The surface covered here belongs to a bacterial two-component system response regulator. It spans several helices, a loop and a strand, mixing aromatic side chains with charged ones.

Target: MATILIADDSATSRKAISSVLEPLGHRILHADDGRDAWDKIQSLKPDLVILDILMPQMGGFEISRQMKNTASLAHIGIIILTSLKEQTNKYWGLRQGADFYLTKPAHPKELLSCVSTLLETVK

Starting binder, an antibody Fv: VH: QVQLVQSGAEVKKPGSSVKVSCKASGGAIHLYAVSWVRQAPGQGLEYLGYIVSLIDLENYNEKFKGRVTITADKSTSTAYMELSSLRSEDTAVYYCARSGRKFGGLEDLFAVWGQGTMVTVSS VL: DVVMTQSPLSLPVTLGQPASISCRSSQSLLERFGDQDLNWFQQRPGQSPRRLIYKASNRASGVPDRFSGSGSGTDFTLKISRVEAEDVGVYYCMQTFEPSFTFGQGTKLEIK

A model of the two together, with the target as the first chain:
Amino acid sequence: MATILIADDSATSRKAISSVLEPLGHRILHADDGRDAWDKIQSLKPDLVILDILMPQMGGFEISRQMKNTASLAHIGIIILTSLKEQTNKYWGLRQGADFYLTKPAHPKELLSCVSTLLETVK
Amino acid sequence: QVQLVQSGAEVKKPGSSVKVSCKASGGAIHLYAVSWVRQAPGQGLEYLGYIVSLIDLENYNEKFKGRVTITADKSTSTAYMELSSLRSEDTAVYYCARSGRKFGGLEDLFAVWGQGTMVTVSS
Amino acid sequence: DVVMTQSPLSLPVTLGQPASISCRSSQSLLERFGDQDLNWFQQRPGQSPRRLIYKASNRASGVPDRFSGSGSGTDFTLKISRVEAEDVGVYYCMQTFEPSFTFGQGTKLEIK
């Protein structure tokens, strides 16, 4: 059993993502803005984070960068899941250390595959 | 240390195609960003493109406009670069290079290099 | 297209003396999070390129501390504090700021 943090300022998005992940039986945590997400990442040290880019206080790109530049957090898996579809945003997300970049709406099989792949690597 | 081992030298006629392979000794090349660079005799380095096949991300140098295709085969842990419609000015050593980190790894490109493959295009 | 211009193109150096190579980009390589997307590579005679410096000033793993990178925006420098015989080769800068990455022309370092 792993701990997964879902950070997105849309409660509807967080609920949708949680529903996709529910069959896996992992502990799901929520954050509703970037500051909340960053605080929880530091204090709770989840195994995996799923980040939206466009969040108040702190965006998903900045969170990804800070996680990879912090030795105690650099091992945590990072999935960006966002409405921003342009290749430029995908390039920059992966440049900031994201492991996967997915666009909304998330195809359930694709999201589950990314989560499973990263959680196997963390073990 | 991972090693990238490329296929042997090739001699090709103008108008034909060449496909150069790049095998990773540690396996799992499909999880990494793989880039290709070439060097004409006595000349500098020229970027061709990259792929991260796991996430279907690719970029190609616009100069080559559809003549270059980069792929990866996970079962053999081998990346490929295919260049079509060969011309005499395509005579060069072709190098593959892998990212240092898997899952995207675009912040750490060109970390590990193959030995190079000479491709000679002559009539 | 980001154009990368190196100088000098040929650099004869006496063993044990410092060497300095300049690289200029046609546009700023400062990305929005503060990294300078400039890299340096070494290619020894008959060998593949080897990454020396990334993000303008960070040495890659296994690179001797006599190599250092500096600069920002459009102007970058690679320095070798004391040239050794094994440093002979061609040095390239490369930008990774914008895909369709581009290299400088190369600087050939020779022992005179």

Nothing here has been made or tested; structures and binding outcomes alike are computed. Numbering is sequential along each chain. Binder residues are marked heavy or light, and all others are the target's. Each variant is built on, and compared with, the best design so far, called the template.

## Heavy 55

Q: Does the antibody bind better with heavy p.Ile55Tyr?

A: No, predicted binding is about the same, and the template stays. In CDR-H2, tyrosine keeps isoleucine's contacts with Lys90, Leu94 and Phe100 and adds a hydrogen bond to the Asp99 backbone, without evident profit.

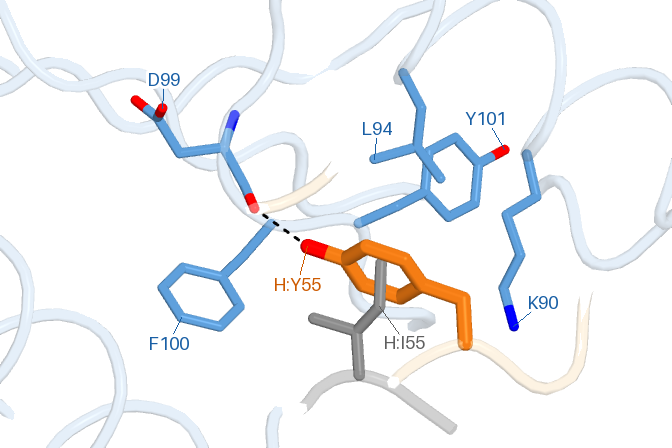
Heavy p.Ile55Tyr is shown with the old side chain gray, the new one orange, and target residues including Lys90, Leu94, Asp99 and Phe100 blue. Here and below, any dashes link polar atoms that lie close in one sampled model; a bond that most other predictions lack is treated as absent in the text.

## Heavy 54

Q: Is complex formation favoured or disfavoured by heavy p.Leu54Tyr?

A: Strongly favoured, in the prediction, and this becomes the template. Tyrosine rests against Phe100 as leucine does, but also hydrogen-bonds to the Asp99 backbone. Its neighbours gain contacts with Gln87 and Tyr91, so CDR-H2 as a whole may sit better.

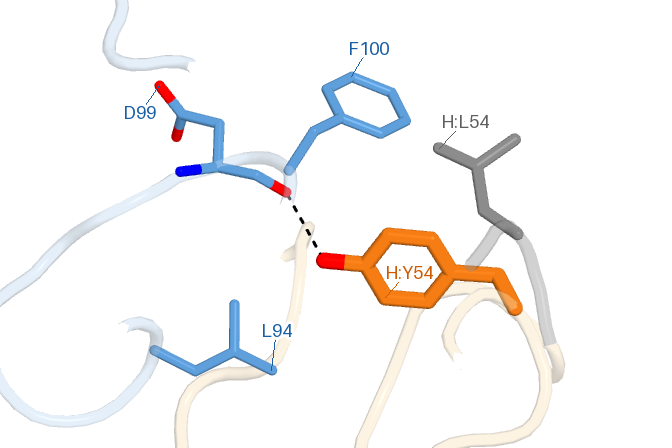
Heavy p.Leu54Tyr appears beside Leu94, Asp99 and Phe100.

## Light 33

Q: Quickly, does light p.Phe33Glu improve binding?

A: No, predicted binding is far worse. The CDR-L1 phenylalanine lies against Phe61, Arg65, Trp92 and Gln96, whereas the variant cannot be placed reliably. A carboxylate probably suits this largely aromatic patch poorly, despite the nearby arginine.

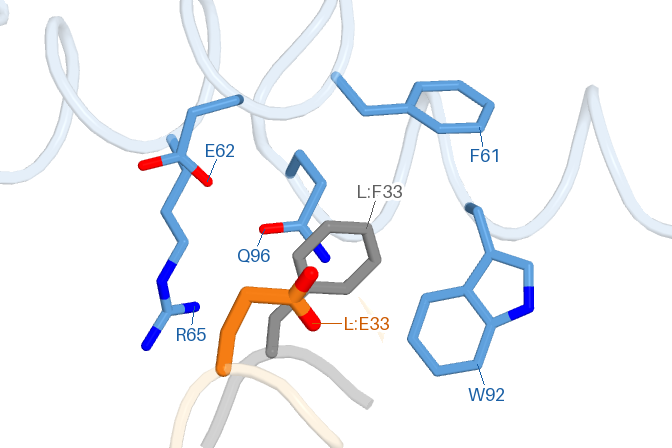
Light p.Phe33Glu is laid onto the template's pose, near Phe61, Arg65 and Trp92.

## Heavy 102

Q: Is the target bound better with heavy p.Lys102Pro?

A: No, far worse binding is expected. This CDR-H3 lysine has no lasting target contact, yet with proline no trustworthy pose emerges. Proline restricts the backbone and may distort the loop.

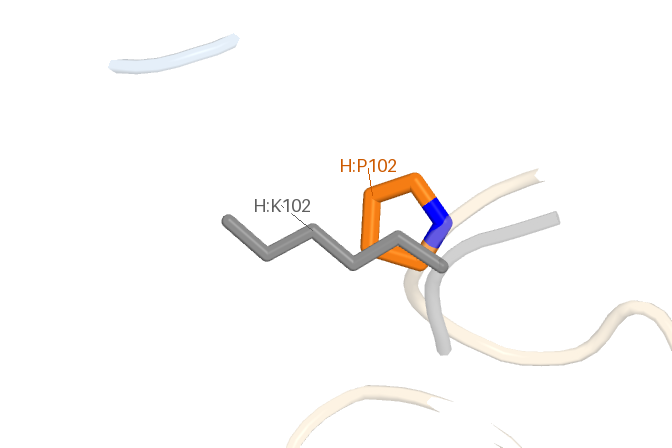
Heavy p.Lys102Pro has no target residue close enough to draw.

## Heavy 55 and 58

Q: Do heavy p.Ile55Ser and heavy p.Glu58Asp favour or disfavour the complex?

A: Neither; modelled formation is essentially unaffected, and the template stays. Serine keeps the backbone hydrogen bond with Lys90 but leaves Leu94, while either acid only grazes Gln87. Hydrogen bonds lost elsewhere, including heavy Tyr54's, may be offset by new ones from CDR-H3.

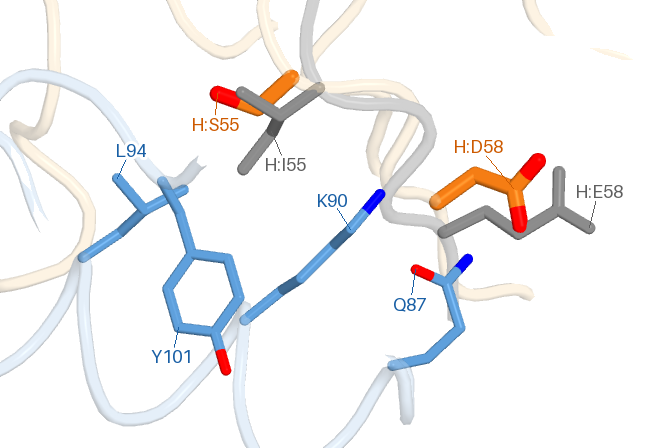
Heavy p.Ile55Ser and p.Glu58Asp appear with Gln87, Lys90 and Leu94.

## Light 32

Q: Does light p.Arg32Asn make binding stronger?

A: No, computed binding stays about level, so arginine remains. It leans on Trp92, which asparagine scarcely reaches, suggesting that this contact is dispensable.

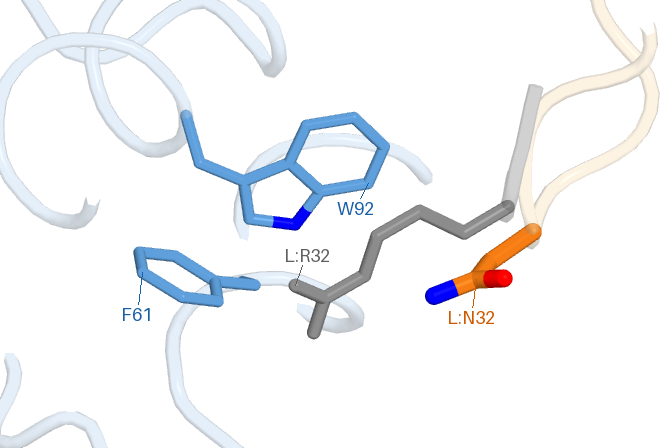
Light p.Arg32Asn is drawn with Phe61 and Trp92.

## Light 31 and 37

Q: Does the antibody bind better with light p.Glu31Leu and light p.Asp37Glu?

A: No, it is predicted to bind worse. Leucine turns a glancing touch on Trp92 into packing, and the longer acid preserves the Arg95 salt bridge. These contacts do not explain the loss, and neither substitution can be blamed alone.

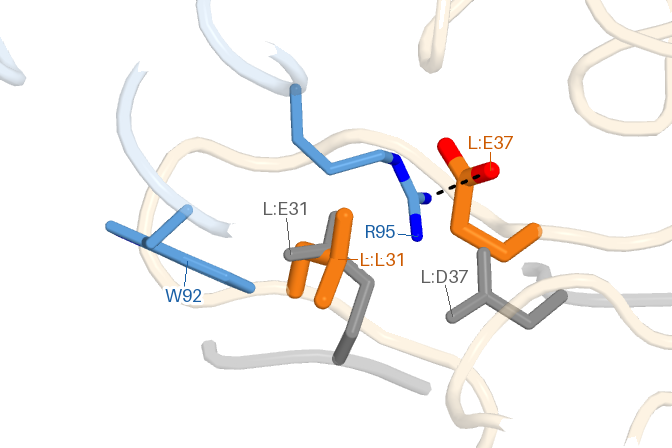
Light p.Glu31Leu and p.Asp37Glu appear beside Trp92 and Arg95.

## Light 32 again

Q: Is association favoured or disfavoured by light p.Arg32Val?

A: Disfavoured, in the model. Both side chains contact Trp92. Since asparagine is tolerated, lost charge is an unlikely cause; valine's branched, nonpolar shape may suit this loop position less well.

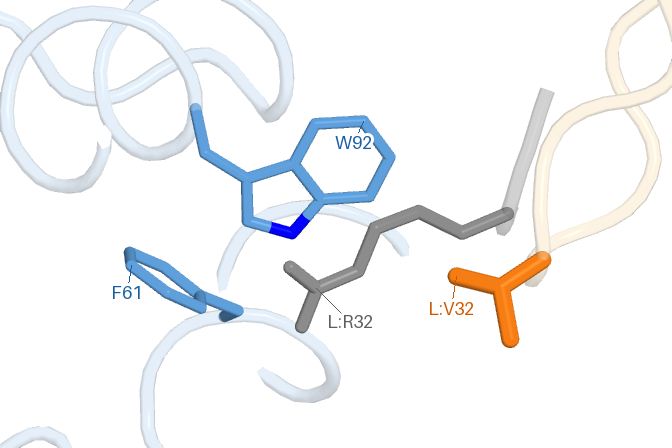
Light p.Arg32Val is shown near Phe61 and Trp92.

## Heavy 58 and light 34

Q: A quick one: do heavy p.Glu58Asp and light p.Gly34Asn raise affinity?

A: No, predicted affinity falls sharply. Their faint contacts with Gln87 and Arg65, respectively, vanish, and CDR-H2 loses further contacts with Gln87 and Tyr91. The aspartate is tolerated in an earlier pairing, so CDR-L1 may need glycine's backbone freedom, though no variant isolates this.

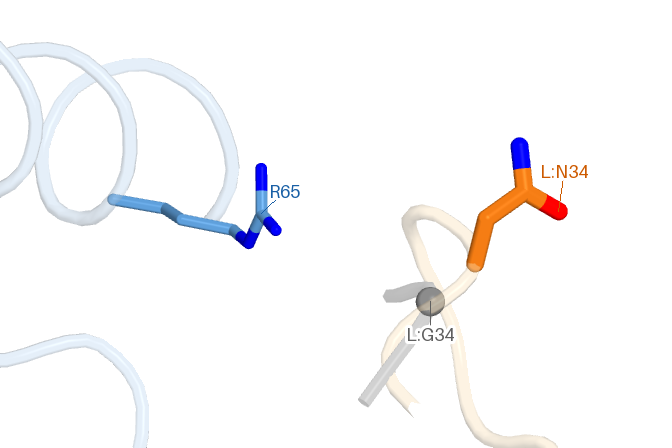
Light p.Gly34Asn appears next to Arg65.

## Heavy 55 and light 96

Q: Is binding better with heavy p.Ile55Asn and light p.Thr96Glu?

A: Yes, better by prediction, and both enter the template. Asparagine retains the Lys90 and Leu94 contacts, meets Phe100, and hydrogen-bonds to the backbone of Asp99 and Tyr101, a task that suits an amide. Heavy Tyr54 meanwhile loses its Asp99 bond. In CDR-L3, where threonine only brushes Tyr91, glutamate makes backbone hydrogen bonds with Tyr91 and Arg95 and lies along the latter. Either substitution, or both, could be responsible.

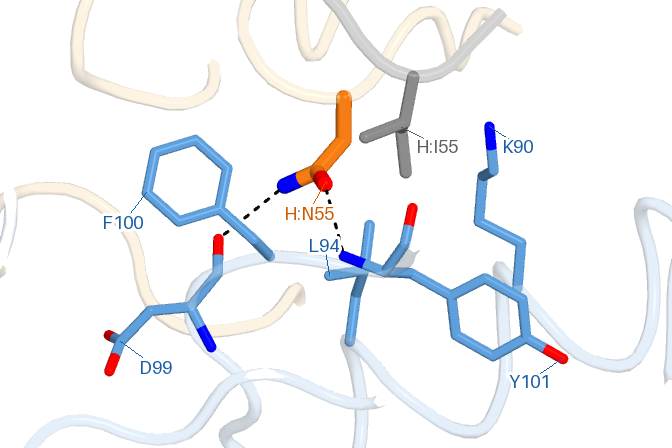
Heavy p.Ile55Asn is drawn among Lys90, Leu94, Asp99, Phe100 and Tyr101.

## Heavy 105

Q: Does heavy p.Gly105Trp favour or disfavour the complex?

A: The modelled complex is disfavoured. Tryptophan reaches Lys68 and Gly97 where glycine has no stable contact, but heavy Arg101 loses its hydrogen bond to Gly97. The bulk may disturb CDR-H3.

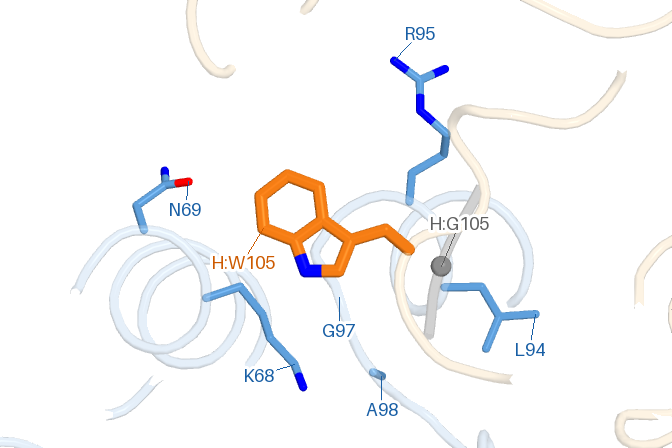
Heavy p.Gly105Trp appears with Lys68, Arg95 and Gly97.

## Heavy 56 and 106

Q: Briefly, do heavy p.Asp56Asn and heavy p.Leu106Thr strengthen binding?

A: No, computed binding is much weaker. Asparagine gives up only marginal contacts with Gln87 and Lys90. Threonine hydrogen-bonds to Arg95 but abandons leucine's packing against Tyr91 and Leu94. That hydrophobic loss seems the likelier cause, though the two changes are not separated.

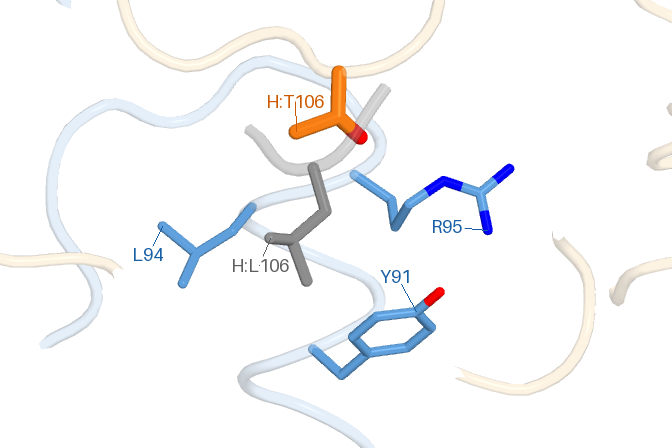
Heavy p.Leu106Thr is shown beside Tyr91, Leu94 and Arg95.

## Heavy 103 and light 33

Q: Does the antibody bind better with heavy p.Phe103Ile and light p.Phe33Trp?

A: No, expected binding is much the same, and neither is kept. Isoleucine holds Asp99 and Phe100 but loses Thr117, Leu118 and Thr121. Tryptophan covers the same patch as light Phe33, adding a backbone hydrogen bond with Arg65. A loss and a gain may cancel.

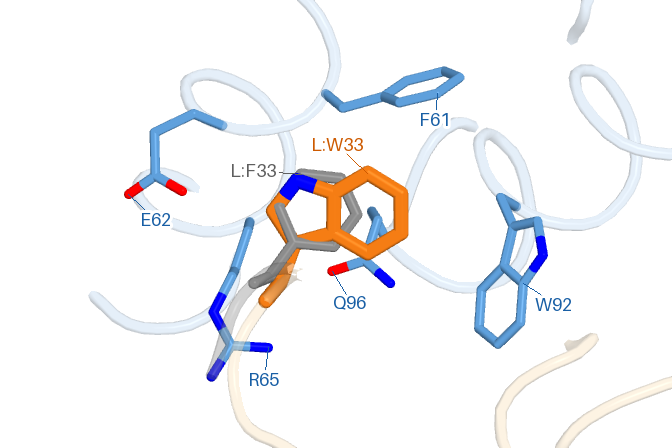
Light p.Phe33Trp appears among Phe61, Arg65, Trp92 and Gln96.

## Heavy 56 and light 31

Q: Is complex formation favoured or disfavoured by heavy p.Asp56Lys and light p.Glu31Asp?

A: Favoured, as computed, and both join the template. Lysine, like the aspartate it replaces, hardly reaches Lys90, and the shortened light-chain acid still rests on Trp92. The contacts leave the gain unexplained.

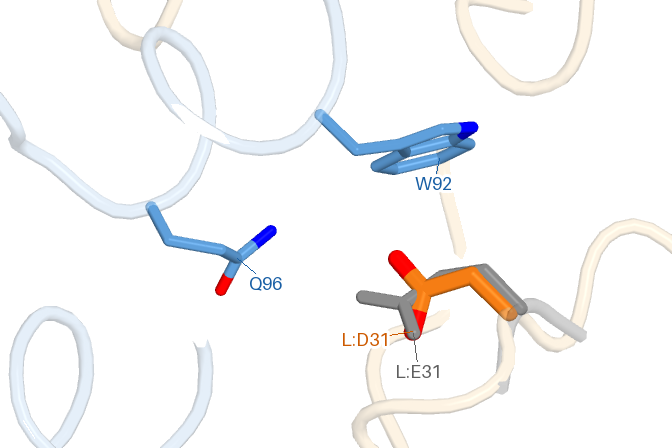
Light p.Glu31Asp is drawn with Trp92 and Gln96.

## Heavy 103 and light 33 again

Q: Does binding go up with heavy p.Phe103Lys and light p.Phe33Val?

A: No, it is predicted to drop steeply. Lysine leaves Asp99, Phe100, Thr117 and Leu118 for Thr121, while valine loses Trp92 and the hydrogen bond with Arg65. Reduced hydrophobic cover at either site could account for it.

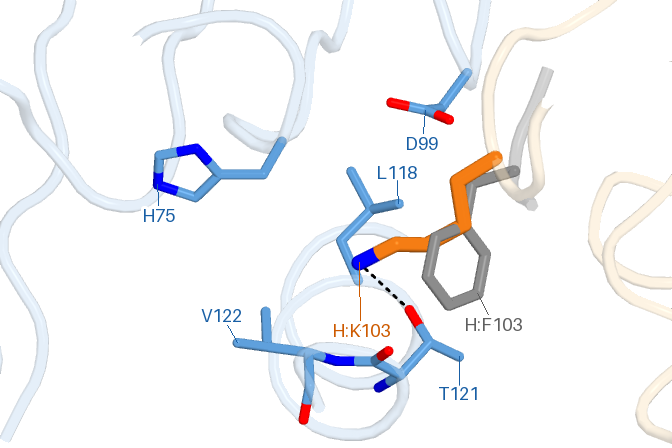
Heavy p.Phe103Lys is shown near Asp99, Leu118 and Thr121, with the old binder laid onto the new pose.

## Heavy 54 again

Q: Is the target bound better with heavy p.Tyr54Val?

A: Yes, modelled binding is better, making this the template. Both residues contact Phe100, while CDR-H3 gains contacts with Leu94, Arg95 and Gly97. With heavy Asn55 now bonding to the Asp99 backbone, tyrosine's hydroxyl may be redundant, and a compact side chain may let the loops settle.

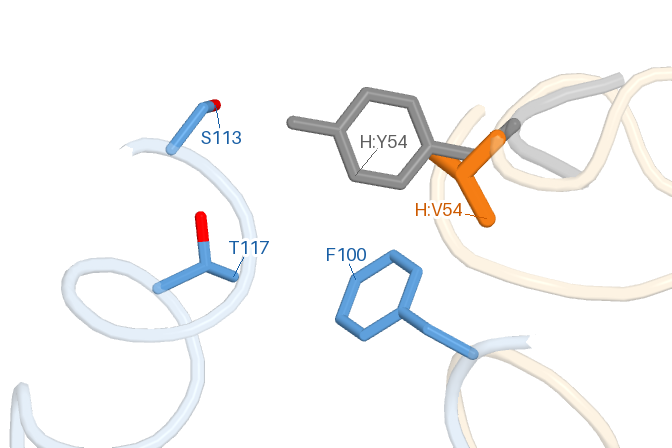
Heavy p.Tyr54Val appears with Phe100, Ser113 and Thr117.

## Light 55

Q: Does light p.Lys55Gln favour or disfavour association?

A: Neither, by prediction, so lysine stays. This CDR-L2 residue sits near the similarly charged Arg65, and glutamine makes no persistent contact. The repulsion removed is apparently minor.

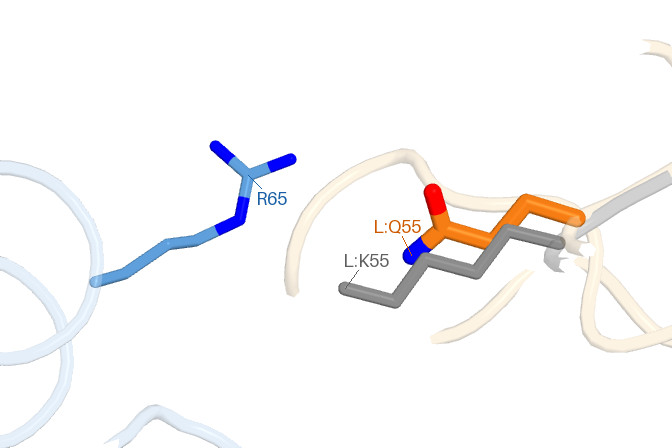
Light p.Lys55Gln is shown beside Arg65.

## What the target wants

The best design overall carries heavy p.Leu54Val, p.Ile55Asn and p.Asp56Lys, with light p.Glu31Asp and p.Thr96Glu. It is predicted to bind far better than the start, through a confidently modelled interface.

Its sequence: VH: QVQLVQSGAEVKKPGSSVKVSCKASGGAIHLYAVSWVRQAPGQGLEYLGYIVSVNKLENYNEKFKGRVTITADKSTSTAYMELSSLRSEDTAVYYCARSGRKFGGLEDLFAVWGQGTMVTVSS VL: DVVMTQSPLSLPVTLGQPASISCRSSQSLLDRFGDQDLNWFQQRPGQSPRRLIYKASNRASGVPDRFSGSGSGTDFTLKISRVEAEDVGVYYCMQEFEPSFTFGQGTKLEIK

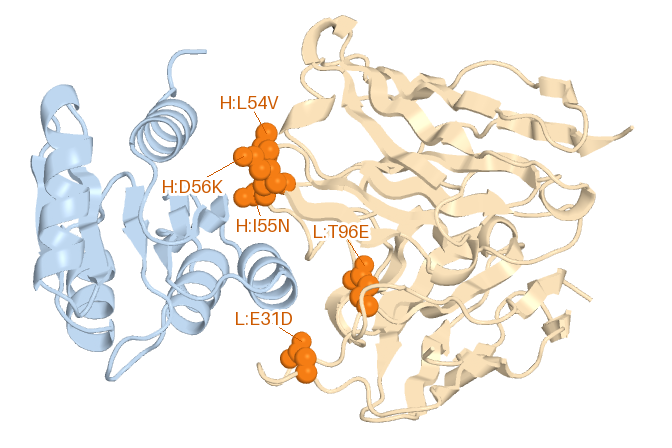
The whole complex shows the target pale blue, the binder pale orange, and side chains differing from the start as orange spheres.

The predictions favour an aromatic ring at light 33 against Phe61 and Trp92, a sizeable hydrophobe at heavy 103 against Phe100, and leucine at heavy 106 across Tyr91 and Leu94, although the last two rest on paired substitutions.

Around these, the preferred model places acids at light 35, 37 and 96 facing Arg65 and Arg95, pairs heavy Arg101 with Asp99, and offers the heavy Asn55 amide to the backbone around Phe100. In that setting, compact valine is favoured over tyrosine at heavy 54.

The predictions argue against an acid at light 33, valine at light 32, proline at heavy 102, bulk at heavy 105 and, less certainly, replacing light Gly34. Even loop residues that hardly meet the target deserve care, probably because they position the ones that do.